# Sequence replacements in a minibinder against a MarR family regulator

The target is a DNA-binding MarR family transcriptional regulator from Alphaproteobacteria.

Target sequence: MKTRARSKIPATTPLPEPPPAGTRMQSLGEIGLNNFAPYLMNRVMARWNGGLAAELRAMGVTTPKMRALAVLSMFSSLTVNELAVYAVTEQSTLSRTIDALEEQGFVQRQSRADDMRIRDISITPEGRAVFDRIWPMMFAHLNEMFADVSDEEQRFLVAILQKILRNVRSDEP

Starting binder sequence: QLEGLSLPEAFRYVRDRADSLPERIRRIKANGGDDDEIERLRARIRYLFFLYFALYEYQELQNQ

Structure prediction before any mutation:
Amino acid sequence: MKTRARSKIPATTPLPEPPPAGTRMQSLGEIGLNNFAPYLMNRVMARWNGGLAAELRAMGVTTPKMRALAVLSMFSSLTVNELAVYAVTEQSTLSRTIDALEEQGFVQRQSRADDMRIRDISITPEGRAVFDRIWPMMFAHLNEMFADVSDEEQRFLVAILQKILRNVRSDEP
Amino acid sequence: QLEGLSLPEAFRYVRDRADSLPERIRRIKANGGDDDEIERLRARIRYLFFLYFALYEYQELQNQ
């Protein structure tokens, strides 16, 4: 009886070969939404974001609140402008978000002793506890998204998306 | 870099390395701004974000 000692098997999906010369034009059905990458990417993100927002709402947290808490969990304090940049949140939305988080006791504002015009924002112990409860749910959602997607397929996807991002020029940072 | 650290030590290591970077950027801007240096520090912040949330992912795998 053979007991197989399995070595790691190389991924079965190598880089795609280019289509043969003279490949026929795909029919409209073949080009349809199942083969239109921008549609698929948009649909994936819409479903992922919608599910995440619903779970966050059940915890009393919006997506902007989660982003602010995530950033503030790593720093002792930040200015509002820095937080807007790092959390990738428009300033008016962030201002309302900070107000709500402060009302909930999850962040605090402090005026800077050397310049009273500057407000430092920091996470409270209660805010950190909330973020620590959020993370396991976010991790579970990410794992569900990539169910039946191998580690190699994920790396390939990331590499492709990075190439695409370079081709789709933007004035965004 | 994080090899040999416990998970709590690794989280602290990342926070400690990140904590001074915003103030360093503010000081450079206040002193006439070297845009290349500012961007290098911002890249370091982005790398530290990557590490920090990789530690959260690792933590979840340990709890399985």

All structures and binding effects described here are computed, and none is measured.

## Round 1: Arg15 to Tyr, Glu23 to Ile, Ile45 to Val

In the starting binder, the first parent sequence, Arg15 lies against target Met74 and near the like-charged target Arg128. Binder Glu23 grazes target Arg112, and binder Ile45 rests on target Tyr86. For binding to the target, these replacements are predicted to be strongly detrimental. The variant has no reliable pose, so its contacts cannot identify the cause. The parent sequence stays.

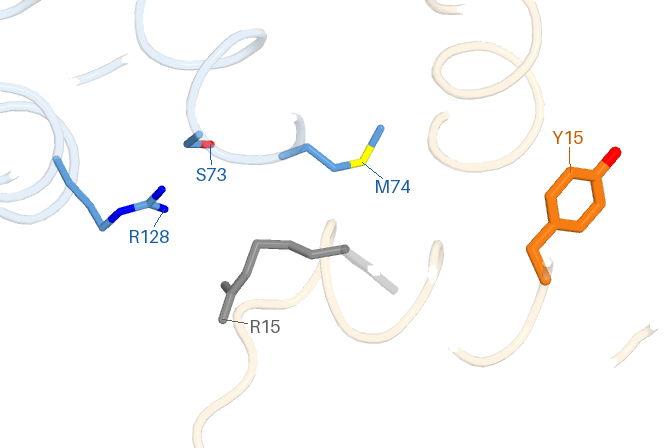
Arg15 to Tyr is overlaid on the parent pose near target Ser73, Met74 and Arg128, with the old side chain gray, the new one orange and target residues blue. In every panel, a dashed line is a polar contact in that particular model; only those that persist from model to model count as bonds in the text.

## Round 2: Arg26 to Tyr, Phe49 to Tyr, Tyr52 to Thr

Binder Arg26 forms a salt bridge with target Glu82, while binder Phe49 sits among target Val71, Met74, Phe75 and Tyr86. Binder Tyr52 hydrogen-bonds to the backbone of target Ser73. Predicted binding with these replacements worsens sharply, and they are dropped. No dependable complex emerges. Losing a charge pair, placing a hydroxyl in a nonpolar patch and shortening a hydrogen-bond donor could each contribute.

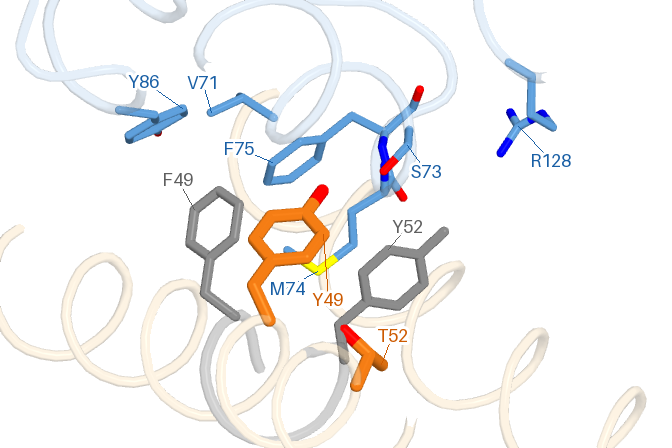
Phe49 to Tyr and Tyr52 to Thr are overlaid on the parent pose near target Val71, Ser73, Met74, Phe75 and Tyr86.

## Round 3: Tyr56 to Arg, Glu57 to Ser

Binder Tyr56 lies against target Phe131 and Trp135 and hydrogen-bonds to target Asp132; binder Glu57 touches target Phe139. Introducing the pair leaves the computed affinity about unchanged. Arg56 keeps the aromatic neighbours and forms a salt bridge with Asp132, and Ser57 still reaches Phe139. However, binder Leu48 leaves target Met74, and binder Tyr52 loses its bond to the target Ser73 backbone. Gains and losses may cancel, and the parent sequence is retained.

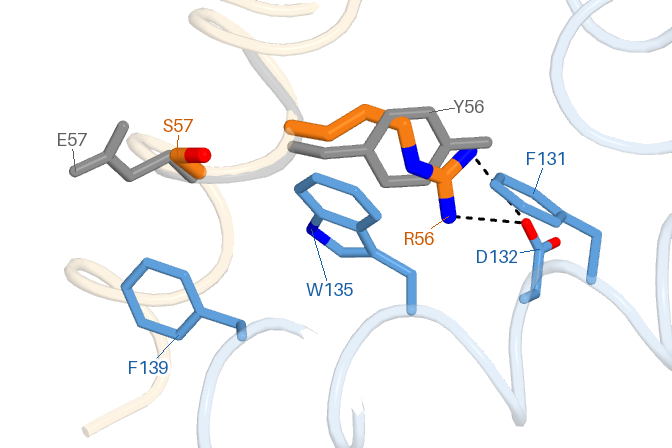
Tyr56 to Arg and Glu57 to Ser are shown with target Phe131, Asp132, Trp135 and Phe139.

## Round 4: Arg15 to Leu, Ile25 to Phe

Binder Arg15 contacts target Met74, whereas binder Ile25 only brushes target Tyr86. With these replacements, the binder is expected to grip the target far worse, and neither is kept. Its placement is uncertain. Leucine removes the charge close to target Arg128, but any relief of repulsion appears insufficient to make this pair useful.

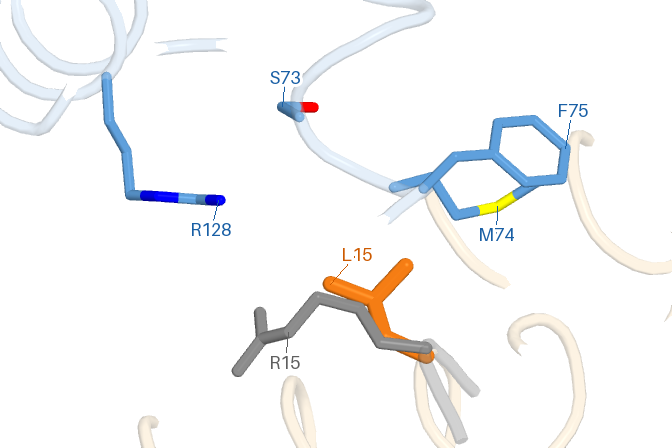
Arg15 to Leu is overlaid on the parent pose near target Met74, Phe75 and Arg128.

## Round 5: Arg15 to Ile, Ile25 to Met, Phe53 to Asp

Alongside binder Arg15 at target Met74 and binder Ile25 at the edge of target Tyr86, this round alters binder Phe53, which meets target Ala70, Phe131 and Trp135. According to the prediction, the variant binds far worse than the parent sequence, and it is discarded. No pose can be trusted. Burying aspartate against nonpolar residues is plausibly costly, although the other replacements may share responsibility.

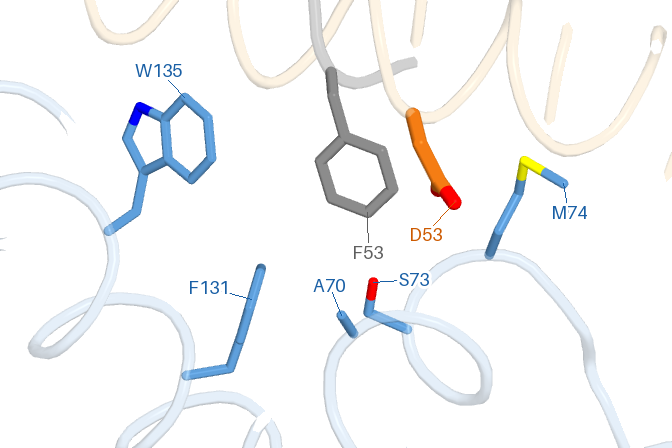
Phe53 to Asp is overlaid on the parent pose near target Ala70, Phe131 and Trp135.

## Round 6: Ala18 to Tyr, Tyr52 to Ser, Phe53 to Ile

Binder Ala18 fits against target Met74 and Phe75. Binder Tyr52 covers target Ser73 and Met74, and binder Phe53 adjoins target Ala70, Phe131 and Trp135. For modelled binding, the combination is highly detrimental and is rejected. The complex is not reliably defined. Tyrosine may crowd position 18, while the other replacements remove aromatic surface from the binder's second helix.

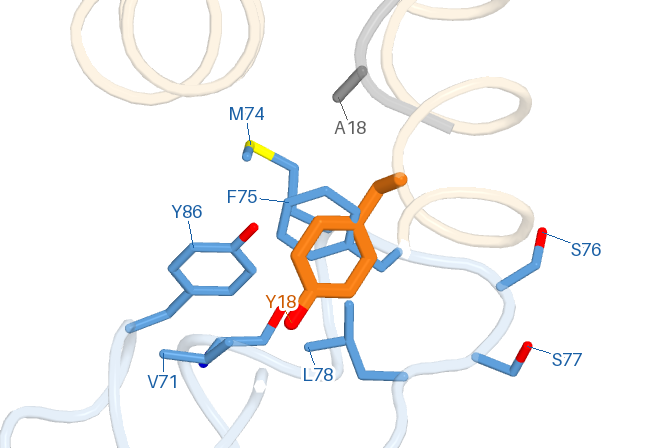
Ala18 to Tyr is overlaid on the parent pose near target Met74, Phe75 and Ser76.

## Round 7: Asp19 to Leu, Glu23 to Gln, Tyr56 to Leu

Binder Asp19 hydrogen-bonds to both the backbone and side chain of target Ser76, and binder Glu23 skims target Arg112. Binder Tyr56 engages target Phe131, Asp132 and Trp135. Computed binding with this set worsens greatly, so the parent sequence stands. There is no credible pose, but leucine side chains cannot form hydrogen bonds, which suggests a cost at both 19 and 56.

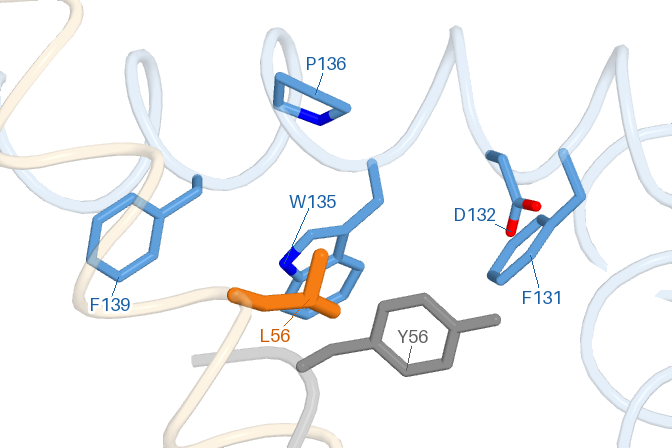
Tyr56 to Leu is overlaid on the parent pose near target Phe131, Asp132 and Trp135.

## Round 8: Ala18 to Met, Arg26 to Met

Binder Ala18 faces target Met74 and Phe75, and binder Arg26 touches target Thr79 while pairing with target Glu82. Introducing both methionines greatly decreases the predicted affinity, and they are not adopted. The binder's position is unresolved. Extra bulk at 18 and the missing positive charge at 26 are both possible causes.

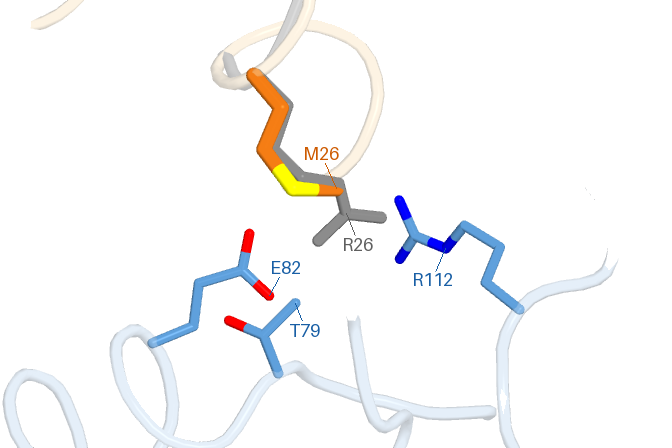
Arg26 to Met is overlaid on the parent pose near target Thr79, Glu82 and Arg112.

## Round 9: Ala18 to Gly, Pro22 to Asn

In the binder's first helix, Ala18 contacts target Met74 and Phe75, and Pro22 contacts target Phe75 and Leu78. With this pair, the binder is predicted to grip the target far better, and the variant becomes the parent sequence.

Gly18 makes only glancing contact with Phe75. Asn22 retains Phe75, lies against target Tyr86 and hydrogen-bonds to target Glu82 and Tyr86. Binder Asp19 also gains Phe75, and binder Arg42 reaches target Val85. The amide offers bonds that proline cannot, and glycine may let the helix settle closer, but their contributions are not separated.

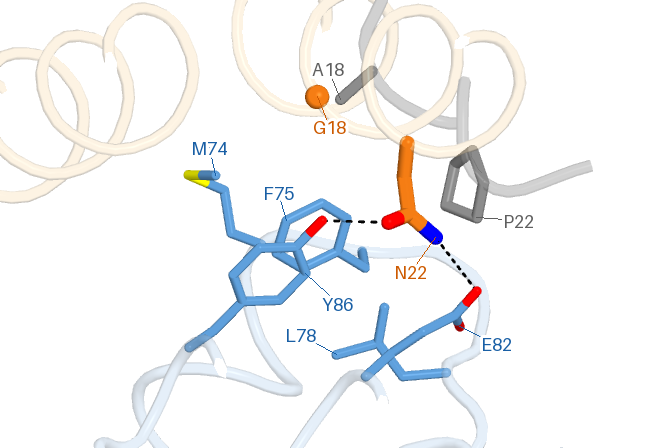
Pro22 to Asn and Ala18 to Gly are shown with target Met74, Phe75, Leu78, Glu82 and Tyr86.

## Round 10: Phe49 to Leu, Tyr56 to Arg, Glu57 to Ser

Binder Phe49 occupies the patch formed by target Val71, Met74, Phe75 and Tyr86. Binder Tyr56 meets target Phe131, Asp132 and Trp135, and binder Glu57 meets target Phe139. According to the prediction, the variant binds about as well as the parent sequence, which is kept. Leu49 holds only Met74 and Tyr86, while binder Ile45 picks up Phe75 and binder Asn22 loses it. Arg56 and Ser57 behave as in round 3, suggesting that leucine is adequate at 49.

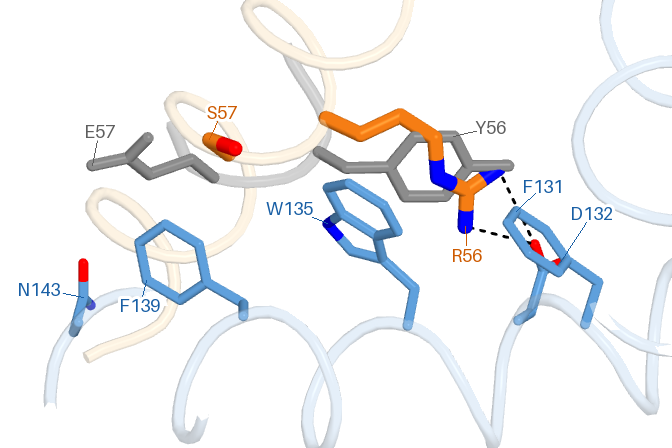
Tyr56 to Arg and Glu57 to Ser are shown with target Phe131, Asp132, Trp135 and Phe139.

## Round 11: Ile45 to Val, Tyr56 to Arg

Binder Ile45 rests on target Tyr86, and binder Tyr56 contacts target Phe131, Asp132 and Trp135. For binding to the target, the pair is computed to be detrimental and is not retained. Val45 still touches Tyr86, and Arg56 pairs with Asp132. Binder Asp19 and Asn22 lose target Phe75, although binder Arg15 gains it, and binder Tyr52 loses its bond to the target Ser73 backbone. Since Arg56 appears in neutral variants, the shorter valine is the likelier liability.

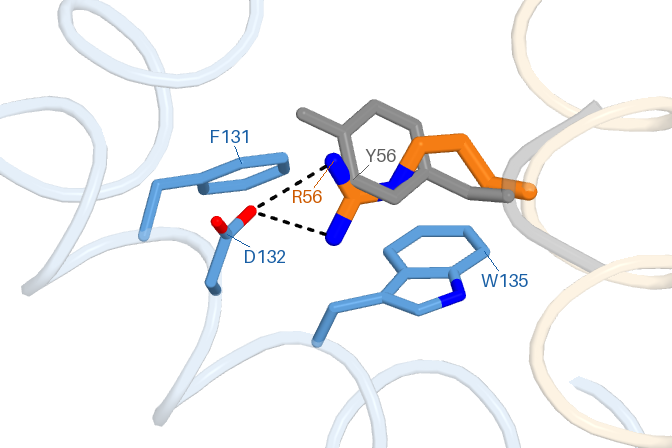
Tyr56 to Arg is shown with target Phe131, Asp132 and Trp135.

## Round 12: Arg15 to Lys, Arg46 to Phe, Tyr56 to Arg

In this parent sequence, Arg15 touches target Met74 and hydrogen-bonds to the target Ser73 backbone. Binder Arg46 has no persistent partner, and binder Tyr56 lies by target Phe131, Asp132 and Trp135. Predicted binding with these replacements worsens, and they are set aside. Phe46 reaches target Tyr86 and Arg56 pairs with Asp132, but Lys15 does not bond to Ser73, and binder Tyr52 loses its hydrogen bonds there too. Those losses may outweigh the added contacts.

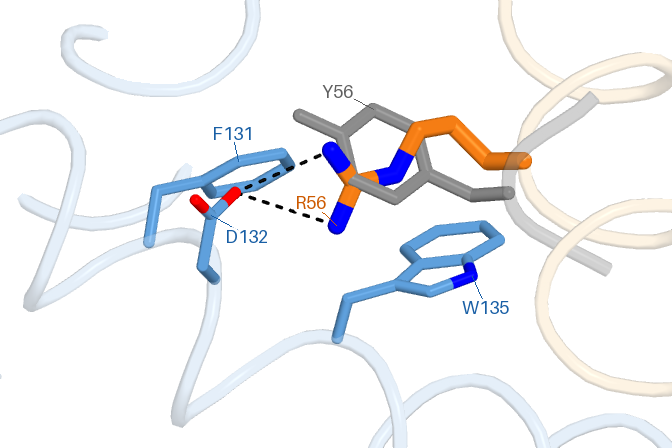
Tyr56 to Arg is shown beside target Phe131, Asp132 and Trp135.

## Round 13: Arg15 to Lys, Phe49 to Leu, Glu60 to Tyr

Binder Arg15 engages target Ser73 and Met74, and binder Phe49 contacts target Val71, Met74, Phe75 and Tyr86. Near the end of the second helix, binder Glu60 lies on target Pro136 and Phe139. Introducing these replacements increases the modelled affinity, and all are carried into the new parent sequence.

Tyr60 spreads across target Trp135, Pro136, Phe139 and Ala140, a nonpolar surface that probably suits a ring better than a carboxylate. Lys15 keeps Met74, and Leu49 keeps Met74 and Tyr86. Binder Arg26 gains a salt bridge with target Asp120, while binder Asn22 leaves Tyr86 and binder Phe53 leaves target Phe131. Tyr60 is a plausible source of the gain, but it is not tested alone.

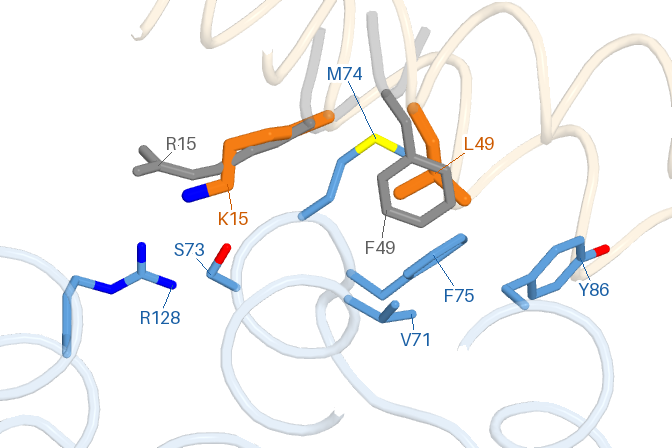
Phe49 to Leu and Arg15 to Lys are shown with target Val71, Ser73, Met74, Phe75, Tyr86 and Arg128.

## Round 14: Asp19 to Leu, Tyr56 to His

Binder Asp19 touches target Phe75 and hydrogen-bonds to target Ser76. Binder Tyr56 now spans target Phe131, Trp135 and Phe139. With these replacements, the binder is expected to grip the target much worse, and the parent sequence remains. Leu19 keeps only Phe75, His56 misses Phe139, and binder Arg26 separates from target Asp120. Losing the Ser76 bonds probably matters, and the smaller ring may add to the cost.

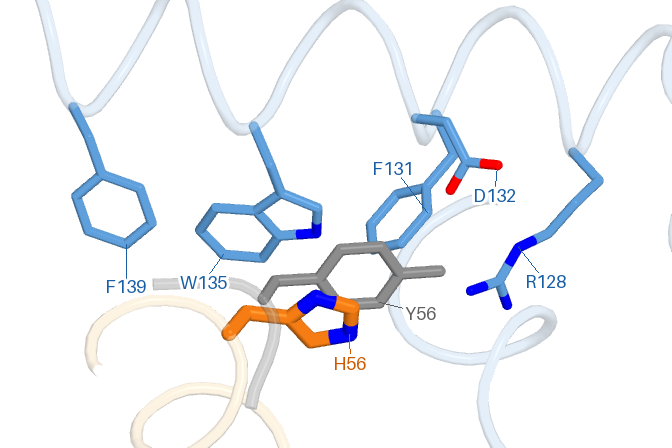
Tyr56 to His is shown with target Phe131, Asp132, Trp135 and Phe139.

## Round 15: Phe53 to Gln, Tyr56 to Ser

Binder Phe53 contacts target Ala70, while binder Tyr56 covers target Phe131, Trp135 and Phe139. According to the prediction, the variant binds worse than the parent sequence, and it is dropped. Gln53 and Ser56 each touch only Trp135, and the salt bridge from binder Arg26 to target Asp120 disappears. These smaller, polar side chains probably cover the target's aromatic surface poorly.

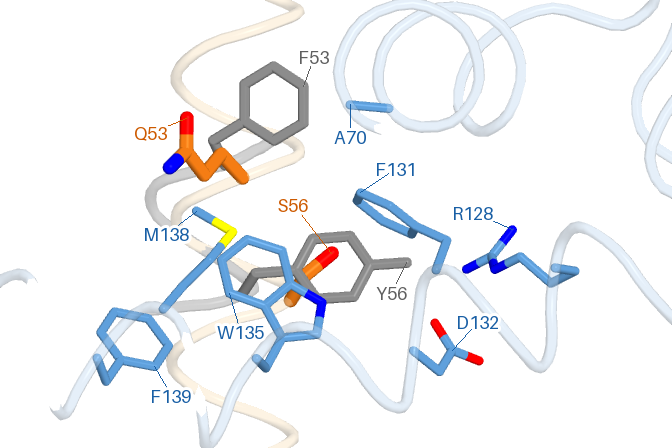
Tyr56 to Ser and Phe53 to Gln are shown with target Ala70, Phe131, Trp135 and Phe139.

## Round 16: Ile45 to Leu, Leu49 to Gly

Binder Ile45 sits against target Phe75 and Tyr86, and binder Leu49 against target Met74 and Tyr86. For predicted binding, the pair is strongly detrimental and is rejected. Leu45 keeps both partners, but Gly49 hardly reaches Met74. Binder Arg42 and Arg46 lose Tyr86, and binder Leu48 loses Met74. Glycine probably leaves a cavity in the nonpolar interface and may also destabilize the second helix.

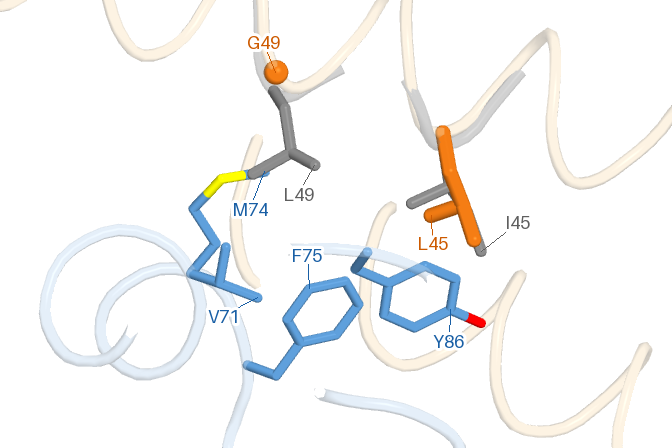
Ile45 to Leu and Leu49 to Gly are shown with target Val71, Met74, Phe75 and Tyr86.

## Round 17: Val14 to Pro, Tyr56 to Thr

Binder Val14 contacts target Met74, and binder Tyr56 rests on target Phe131, Trp135 and Phe139. Modelled binding with these replacements worsens substantially, so neither is kept. The binder shifts on the target, with Pro14 scarcely touching Met74 and Thr56 meeting target Met66 instead of the aromatic group. Proline may distort the first helix, and threonine is probably too short to substitute for the ring.

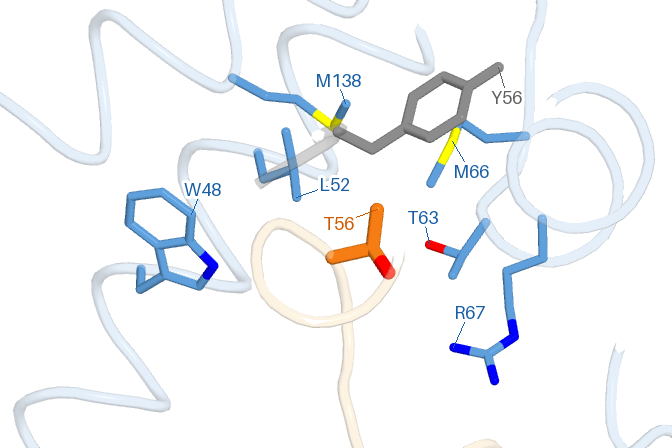
Tyr56 to Thr is shown with the old binder overlaid on the new pose, near target Thr63, Met66, Arg67 and Met138.

## Round 18: Asp19 to Glu, Leu48 to Glu, Tyr52 to Glu

Binder Asp19 hydrogen-bonds to target Ser76. Binder Leu48 and Tyr52 both contact target Met74, and Tyr52 also hydrogen-bonds to target Ser73. Introducing the glutamates greatly decreases the computed affinity, and the parent sequence is unchanged. Glu19 preserves the Ser76 bonds. Glu48 and Glu52 stay on Met74, but Glu52 loses Ser73, and binder Val14 leaves Met74. Carboxylates around a nonpolar methionine are the likelier problem.

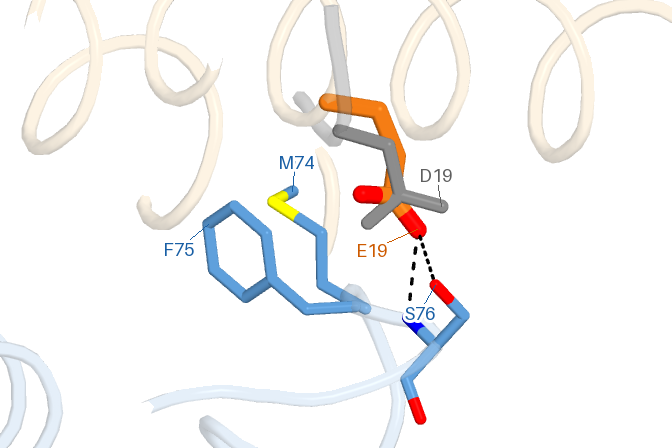
Asp19 to Glu is shown with target Met74, Phe75 and Ser76.

## Round 19: Gly18 to Ile, Leu49 to Ile, Gln59 to Met

Binder Gly18 lightly touches target Met74 and Phe75, binder Leu49 contacts target Met74 and Tyr86, and binder Gln59 lies on target Trp135. With these replacements, the binder is predicted to grip the target worse, and they are not adopted. Ile18 and Ile49 both press on Phe75, and Met59 keeps Trp135. However, binder Val14 loses Met74, binder Asp19 loses Phe75, and binder Asn22 loses its bond to target Glu82. Bulk at 18 may push the first helix away, consistent with rounds 6 and 8.

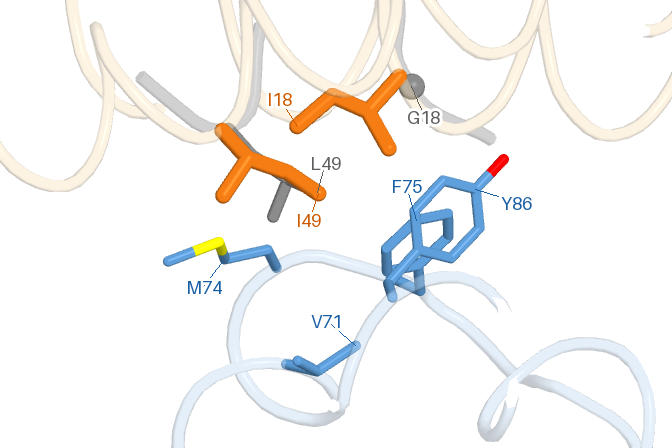
Leu49 to Ile and Gly18 to Ile are shown with target Val71, Met74, Phe75 and Tyr86.

## The final design and the target's preferences

The best design is the round 13 variant, which combines Ala18 to Gly and Pro22 to Asn with Arg15 to Lys, Phe49 to Leu and Glu60 to Tyr. It is predicted to bind far better than the starting binder, with a confidently modelled interface.

Final binder sequence: QLEGLSLPEAFRYVKDRGDSLNERIRRIKANGGDDDEIERLRARIRYLLFLYFALYEYQYLQNQ

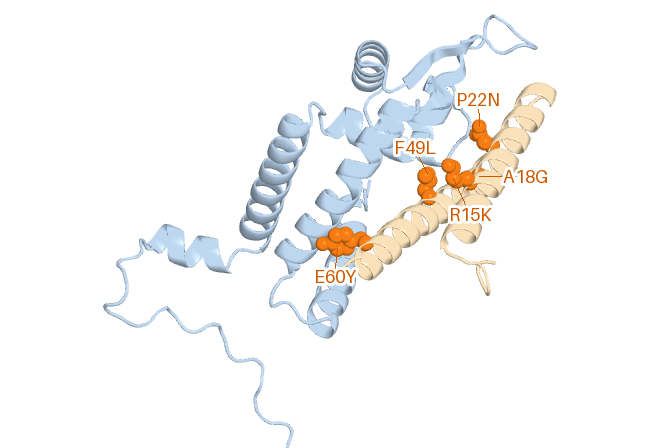
The whole final complex is shown with the target pale blue, the binder pale orange and side chains that differ from the start as orange spheres.

Because every round combines replacements, preferences at single positions are inferences. The predictions favor nonpolar cover over target Met74, Phe75 and Tyr86, supplied by binder Val14, Ile45, Leu48 and either leucine or phenylalanine at 49. They also favor rings at binder positions 53, 56 and 60, facing target Ala70, Phe131, Trp135 and Phe139. Arginine at 56 is tolerated in some combinations, but its salt bridge brings no evident gain.

The favored polar contacts join binder Tyr52 to target Ser73, binder Asp19 to target Ser76, binder Asn22 to target Glu82, and binder Arg26 to target Glu82 and Asp120. Binder position 18 appears to need minimal bulk, and position 15 fares best with lysine or arginine despite nearby target Arg128. The predictions disfavor large side chains at binder position 18, proline at 14, glycine at 49, short side chains at 52 or 56, acids at 48, 52 or 53, and loss of the charged groups at 19 or 26.